# Designing a minibinder against ribosomal protein uL24

The target was the bacterial large ribosomal subunit protein uL24.

Target sequence: MPTKAELKIKGQPKLRLRQGDQVVIIAGKDKGERGFIAKISPTENRAYVLKDNPENPDAPLPLNAVIKHKKARFQGEKSDRIRIPSPIHVSNLMLIDPESGEPTRVGKRKEAGKTVRFAKKSGKTLNDQPNIDKE

Starting binder: QHHFHFDPDRIGRRIRGLLGNSEALLEYIADPALEMSLEQADQLQRLNDRIFREAGDDGMMLMARWIVWQIRKLVRARQ

Backbone model:
């Protein structure tokens, strides 16, 4: 009999987006911003999207960040704003075709006996990297 | 009085462990960001950058680097 984990893996929907994909945010905060998928959860259908940070290339900007106000500790102390990375649902993302630079929907087809992703707009095959959900 | 124990390894590990929980992360970093000196924030940033260069999980480490860099900016703004 398959284990509980094996049944969960078989029943999960396959994502069309992968870690490393260039994407554009199509709804919500940061709509229109482009970035890359730094981490994606196939079980939650959520991804962290980062973009280049012009002030520090070593600390890429998280898109869809949540702004929290830090409470003042003392009477008269000014509140601070803290930005916290927050994932975005994959339904709010669209892949950017690496060859055309335009947003595209993603399809699947067989090439050399393997199922591969392709950009529906250009028909070009996309690179695959496995999605990893580390809980 | 507030007691802030600067331990950059522990702070870095805790930030990385809380990345999926915005409220817990905010609660955790609020006090260290306010009590930490700019020199200590620089030390935290250097340690986190070293760990990132050695780590194999780029996505989580990049987000942690953003948080640490943001802490340093907040500490700098209060100087």
């Amino acid at each position: 009999m398959p284990t509980k984990a094996e049944l969960k893996i078989k029943g999960q929907p396959k994502l069309r987006l992968r870690q490393g994909d260039q994407v554009v945010i199509i709804a919500g905060k940061d709509k229109g911003e482009r970035g890359f998928i730094a981490k994606i959860s196939p079980t939650e259908n959520r991804a962290y999207v980062l973009k280049d940070n012009p002030e520090n290339p070593d600390a890429p900007l998280p898109l869809n960040a949540v702004i929290k106000h830090k409470k003042a500790r003392f009477q008269g102390e000014k509140s601070d704003r803290i930005r916290i990375p927050s994932p975005i649902h994959v339904s709010n993302l669209m892949l950017i075709d690496p060859e055309s630079g335009e947003p595209t929907r993603v399809g699947k087809r067989k090439e050399a006996g393997k199922t591969v992703r392709f950009a529906k707009k250009s028909g070009k095959t996309l690179n695959d990297q496995p999605n990893i959900d580390k809980e | 009085q507030h007691h802030f124990h600067f331990d950059p390894d522990r702070i870095g590990r805790r930030i990385r462990g809380l990345l999926g929980n915005s409220e817990a992360l905010l609660e955790y970093i609020a006090d260290p960001a306010l009590e930490m000196s700019l020199e200590q924030a620089d030390q935290l940033q250097r340690l986190n950058d070293r760990i990132f260069r050695e780590a194999g999980d780029d996505g989580m480490m990049l987000m942690a680097r953003w948080i640490v860099w943001q802490i340093r900016k907040l500490v700098r703004a209060r100087q």

All structures here were predicted, and every outcome was computed from those models rather than measured.

## A binder loop and the middle of helix 4

The first trial made G20S, and computed binding went up. This binder loop position only grazed the target's Tyr48, as glycine or as serine. The gains lay further along: the binder's Ser22 now packed on the target's Val66 and hydrogen-bonded to the backbone of Pro85, while binder Ile29 met target Ile84. Serine is less flexible than glycine and may have settled the loop. The change was kept.

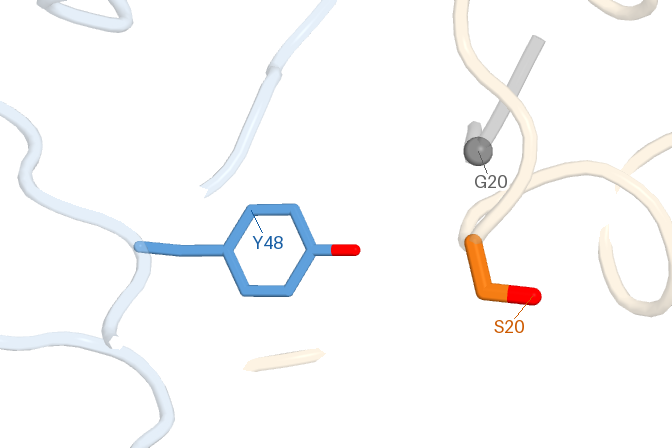
G20S beside the target's Tyr48, with the old side chain gray, the new one orange and target residues blue, as in all the close-ups. Throughout, dashed lines are the polar contacts of just the one model drawn; the text follows the consensus of the predictions, so the two can differ.

With L62D, in helix 4, the modelled interface deteriorated sharply. Leucine had rested on the target's Phe36, Leu50 and Pro60; aspartate reached only Pro60, and the binder's Ser22 also left Val66. A short, charged side chain probably could not cover this hydrophobic patch, and would be costly to strip of water there.

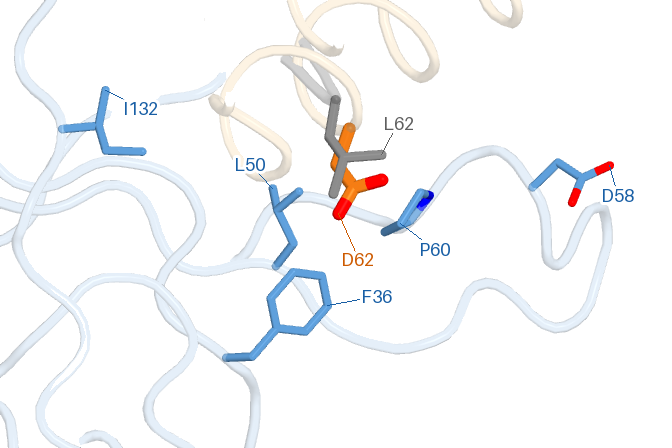
L62D with the target's Phe36, Leu50, Asp58, Pro60 and Ile132.

I67D sent computed binding far down. The binder's Ile67 had packed on the target's Pro85, and with aspartate the binder could no longer be placed reliably. That left no new contacts to examine, though a carboxylate is a plausible misfit against a nonpolar proline ring.

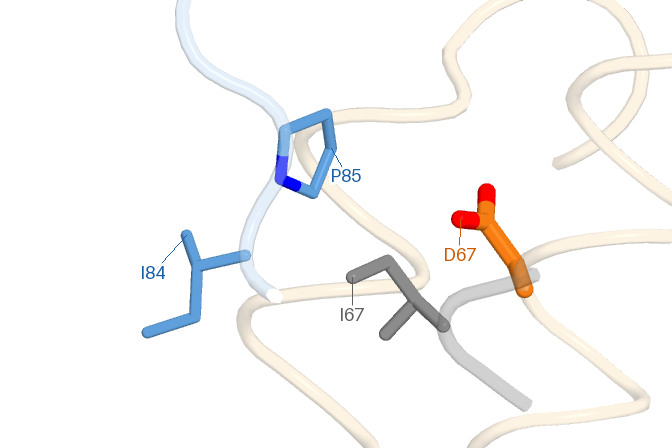
I67D with the target's Ile84 and Pro85.

The next trial was R65Y, and the modelled interface deteriorated badly. The binder's arginine had lain against the target's Asp58 and Ala59, hydrogen-bonding to the Asp58 backbone. The tyrosine variant gave no trustworthy arrangement, so I can only infer that this acidic loop suited a flexible, positive side chain better than a rigid ring.

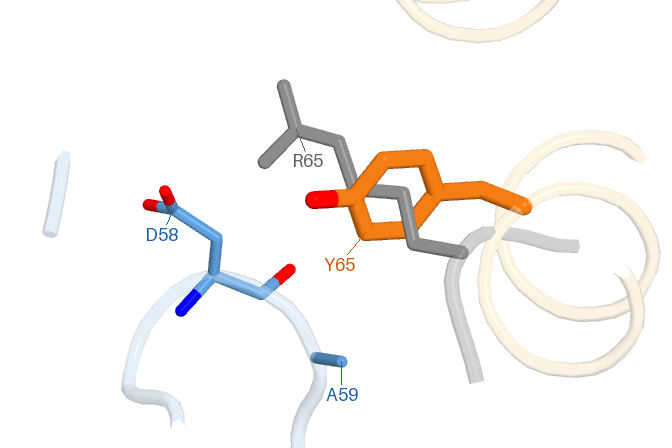
R65Y, laid onto the earlier design's pose, with the target's Asp58 and Ala59.

W66F improved the modelled interface and was carried forward. The binder's tryptophan had packed on the target's Leu61, Pro62, Arg83 and Pro85, with a hydrogen bond to the Arg83 backbone. Phenylalanine gave up that bond and Pro85 but held the rest. Elsewhere, binder Leu74 gained packing on target Asp80, while the binder's Ser22 lost Val66, its Arg65 lost Ala59, and its Asp57 lost a salt bridge to Lys39. These contacts do not readily explain the improvement.

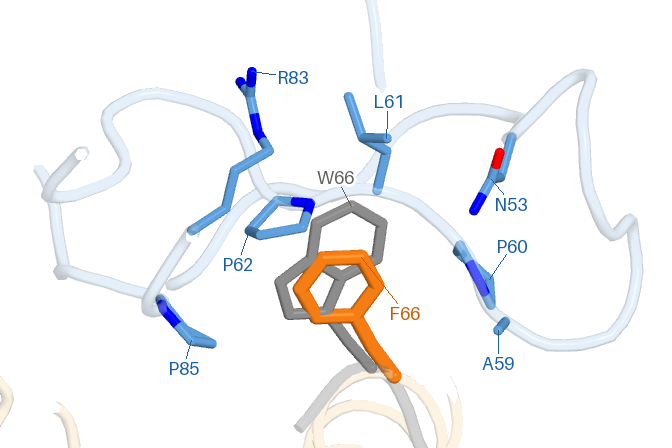
W66F with the target's Asn53, Ala59, Pro60, Leu61, Pro62, Arg83 and Pro85.

## Around the target's Asp80 to Ile84

L26V, in helix 2, left computed binding about level, and the best design so far stayed as it was. Leucine had touched the target's Lys68, Ile82 and Ile84. The shorter valine no longer reached Ile82, and binder Ile29 came off Ile84, so that packing appeared dispensable here.

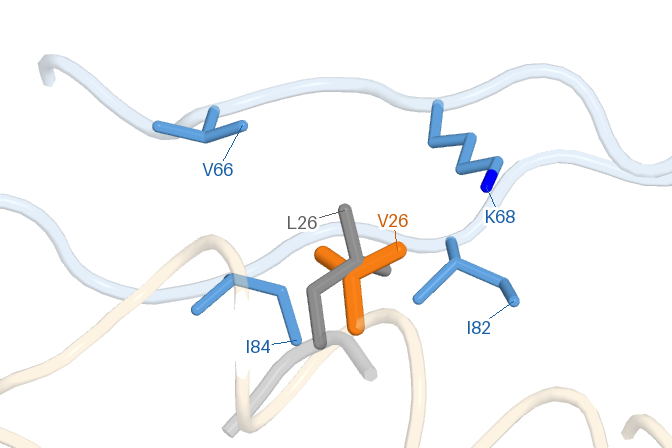
L26V with the target's Val66, Lys68, Ile82 and Ile84.

After A77E, the modelled interface was essentially unchanged. Near the end of helix 4, alanine had only brushed the target's Lys78 and Asp80. Glutamate put a negative charge near Asp80, while the binder's Arg78 moved away from the similarly charged Lys70 of the target. One repulsion may have replaced another, or water may have screened both. The change was not kept.

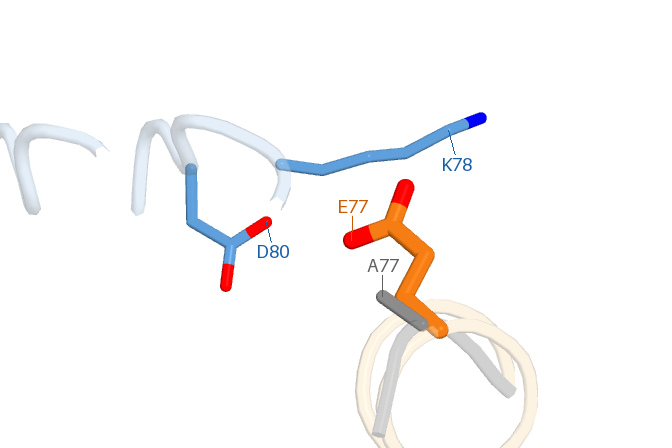
A77E with the target's Lys78 and Asp80.

Computed binding fell steeply with Q70R. The binder's glutamine had packed on the target's Ile82 and Arg83 and hydrogen-bonded to the Arg83 backbone. Arginine kept Ile82 but bonded to the backbone of Arg81 instead, adding a salt bridge to Asp80. The binder's Ile29 lost Ile82 and Ile84, and its Met63 lost Pro85, although its Asp57, Arg65 and Phe66 regained earlier contacts. The new ion pair apparently could not replace glutamine's fit against this strand.

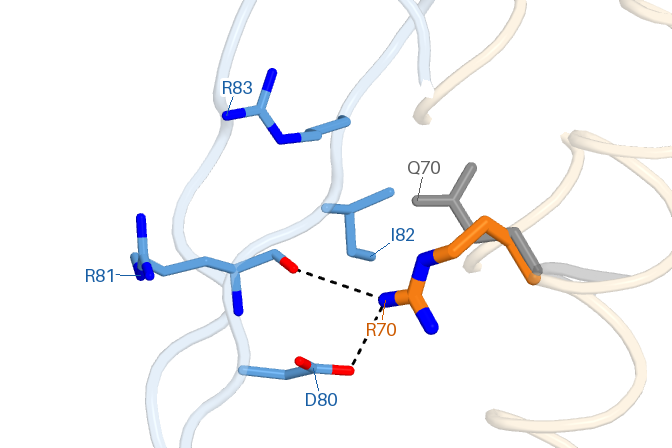
Q70R with the target's Asp80, Arg81, Ile82 and Arg83.

The trial of L74F made little difference to the modelled interface. The binder's leucine already lay on the target's Asp80 and Ile82, and phenylalanine extended that to Arg81. There was evidently room for a ring but no clear reward, so leucine stayed.

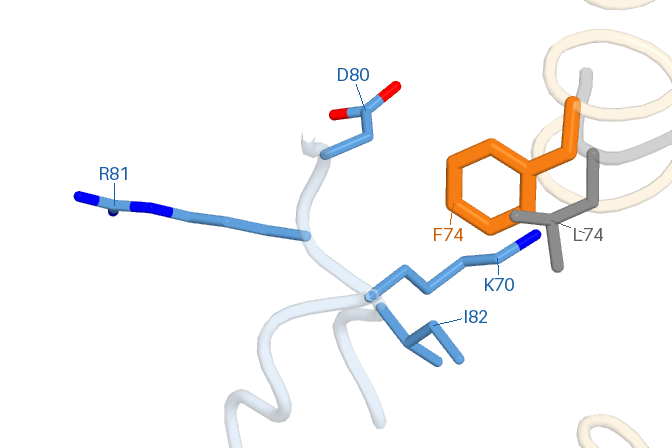
L74F with the target's Lys70, Asp80, Arg81 and Ile82.

## The patch at the target's Phe36, Tyr48 and Leu50

L62Y brought a large drop in computed binding. Tyrosine kept leucine's contacts with the target's Phe36 and Pro60 but missed Leu50. The binder's Met63, Arg65 and Phe66 picked up packing on Ala38, Ala59 and Pro85 respectively, while its Ile29 lost Ile82 and Ile84 and its Gln70 lost Ile82. Such distant effects suggested that the bulky ring had altered how the binder sat.

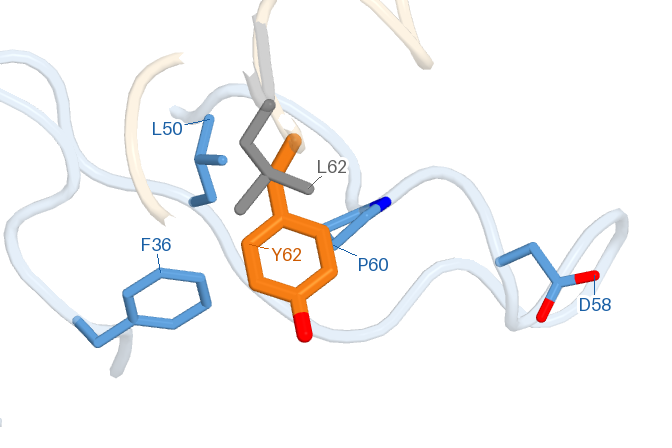
L62Y with the target's Phe36, Leu50, Asp58 and Pro60.

Computed binding also went down with L62F, plainly but less severely. Phenylalanine held the target's Leu50 and Pro60 and lost Phe36. No replacement at this position had spanned the patch as leucine did, so shape seemed to matter alongside hydrophobicity, with tyrosine's hydroxyl perhaps an added burden.

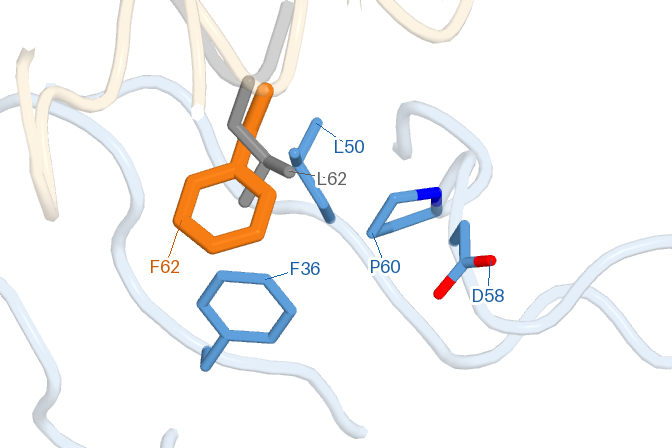
L62F with the target's Phe36, Leu50, Asp58 and Pro60.

At the neighbouring binder position, M63Y made the modelled interface deteriorate greatly. Methionine and tyrosine both packed on the target's Tyr48, Leu50 and Pro85, so the partners alone did not explain the loss. Possibly a flexible chain could settle between them where a rigid ring could not.

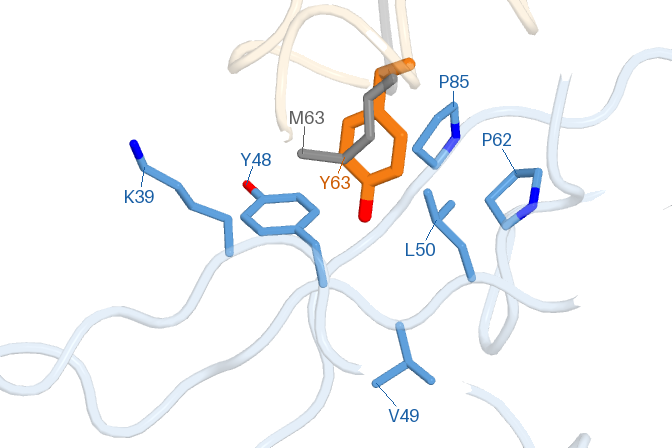
M63Y with the target's Lys39, Tyr48, Val49, Leu50, Pro62 and Pro85.

M63F likewise drove computed binding far down. Phenylalanine touched the same target residues as methionine, but the binder's Ile67 came off Pro85 and its Ile29 off Ile84. Since removing the hydroxyl brought no rescue, the ring itself was the likelier problem.

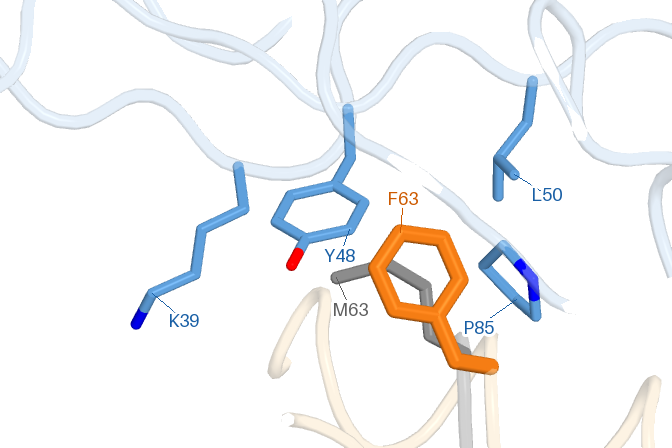
M63F with the target's Lys39, Tyr48, Leu50 and Pro85.

## The flanks of the interface

With L26M, computed binding held roughly steady, and leucine was retained. Methionine added the target's Val66 and Ile67 to the existing packing on Lys68, Ile82 and Ile84. The binder's Ile29 lost Ile84, and its Arg78 drew away from Lys70. Given the similar result with valine, this site seemed to accept nonpolar side chains of varied reach.

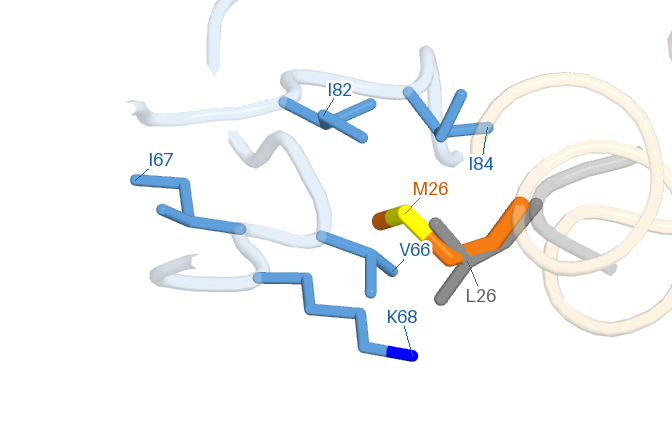
L26M with the target's Val66, Ile67, Lys68, Ile82 and Ile84.

The modelled interface deteriorated heavily on W69I. The binder's tryptophan had spread across the target loop bearing Asn53, Glu55, Asn56 and Ala59. Isoleucine touched only Ala59, and the salt bridge from binder Lys73 to target Glu55 disappeared. The broad indole had probably both covered the loop and held it within the lysine's reach.

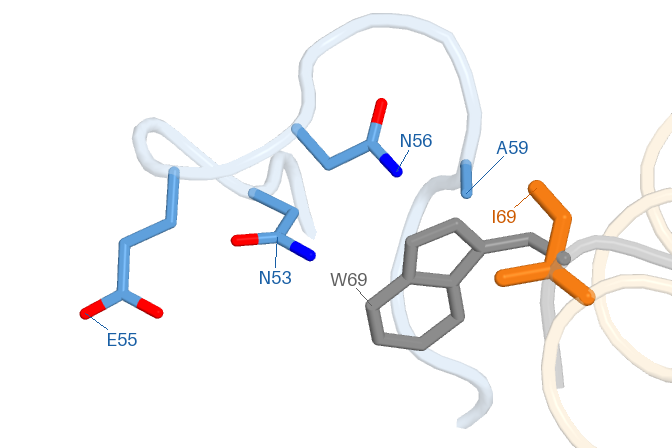
W69I with the target's Asn53, Glu55, Asn56 and Ala59.

A77D had no appreciable effect on computed binding and was set aside. Like glutamate, aspartate turned the binder's glancing contact with the target's Lys78 and Asp80 into a close approach of negative charges at Asp80. The tolerance of both acids suggested a peripheral, water-exposed position.

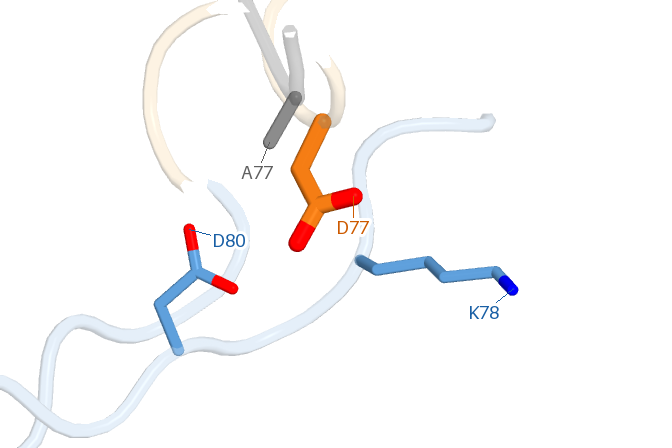
A77D with the target's Lys78 and Asp80.

## Helix 3 and the face of helix 4

The trial of A41L raised computed binding, and this variant became the best design so far. Neither alanine nor leucine at this helix 3 position made any lasting contact with the target, yet the binder shifted its pose. In helix 2, its Ser22 gained a hydrogen bond to the target's Lys39 and packing on Tyr48, and its Glu23 formed a salt bridge with Arg46. Its Leu25 left Ile84, and its Leu26 left Lys68 and Ile82. The larger side chain may have changed the packing among the binder's own helices, presenting helix 2 differently.

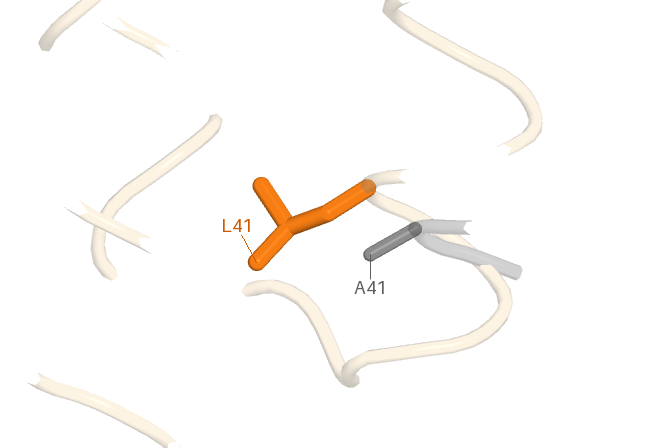
A41L, with no target residue close enough to be drawn.

F66H left the modelled interface about as good as before and was not adopted. In the shifted pose, the binder's phenylalanine packed on the target's Leu61, Pro62, Arg83 and Pro85. Histidine retained Leu61 and Pro62 and hydrogen-bonded to the Pro60 backbone, while binder Ile67 gained target Ile84. These gains may have offset the smaller ring's lost packing.

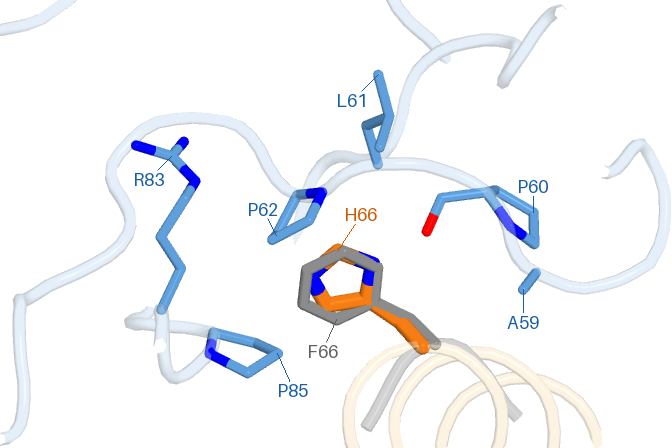
F66H with the target's Ala59, Pro60, Leu61, Pro62, Arg83 and Pro85.

On F66W, which restored the starting residue, computed binding stayed much the same, and phenylalanine remained. Tryptophan added the target's Ala59 and Pro60 to phenylalanine's contacts. The binder's Arg65 bonded to the Asp58 backbone, its Trp69 lost Leu61, and its Arg78 moved away from the target's Arg73. Phenylalanine's earlier advantage therefore seemed to depend on the pose that preceded A41L.

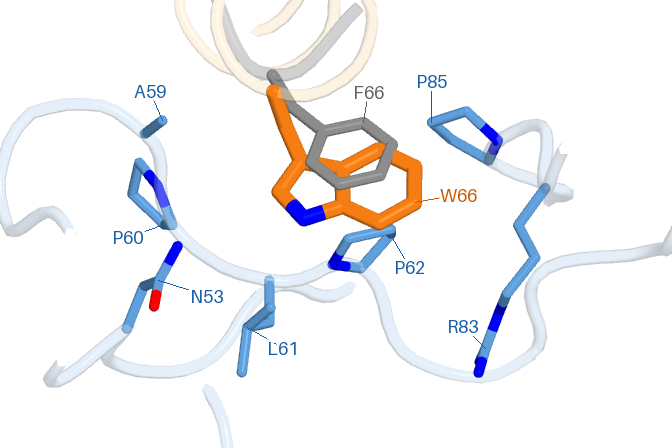
F66W with the target's Asn53, Ala59, Pro60, Leu61, Pro62, Arg83 and Pro85.

## The assembled complex

The best design overall combined G20S, W66F and A41L. Its computed binding was far above that of the starting binder, and its interface was predicted with confidence.

Final binder: QHHFHFDPDRIGRRIRGLLSNSEALLEYIADPALEMSLEQLDQLQRLNDRIFREAGDDGMMLMARFIVWQIRKLVRARQ

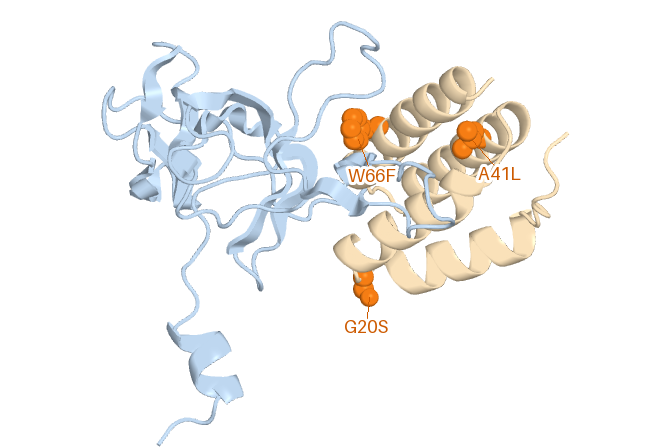
The whole final complex, with the target pale blue, the binder pale orange and the side chains that differ from the start as orange spheres.

## What uL24 wants from a binder

The predictions favored an interface carried by helix 4, with closely fitted nonpolar side chains at its centre. Binder position 62 preferred leucine across the target's Phe36, Leu50 and Pro60. Position 63 preferred methionine against Tyr48, Leu50 and Pro85, and position 67 preferred isoleucine to aspartate on Pro85. Position 66, over Leu61 and Pro62, accepted phenylalanine, histidine or tryptophan in the final pose.

Around that centre, the models favored the binder's Arg65 and broad Trp69 beside the target's acidic loop, where binder Lys73 paired with Glu55. They also favored its Gln70, hydrogen-bonded to the target's Arg83 backbone. Helix 2 added Ser22, Glu23 and Glu27 opposite the target's basic Lys39, Arg46 and Lys68, though these were never changed individually. Binder positions 26, 74 and 77 were forgiving in the earlier pose, while serine at 20 and leucine at 41 seemed to help indirectly.

The predictions argued against aspartate at binder positions 62 and 67, aromatic rings at 62 and 63, tyrosine at 65, shrinking 69 to isoleucine, and arginine at 70. Extra contacts alone did not raise computed binding; the models favored preserving the fit of helix 4 while adjusting how the rest of the binder met the target.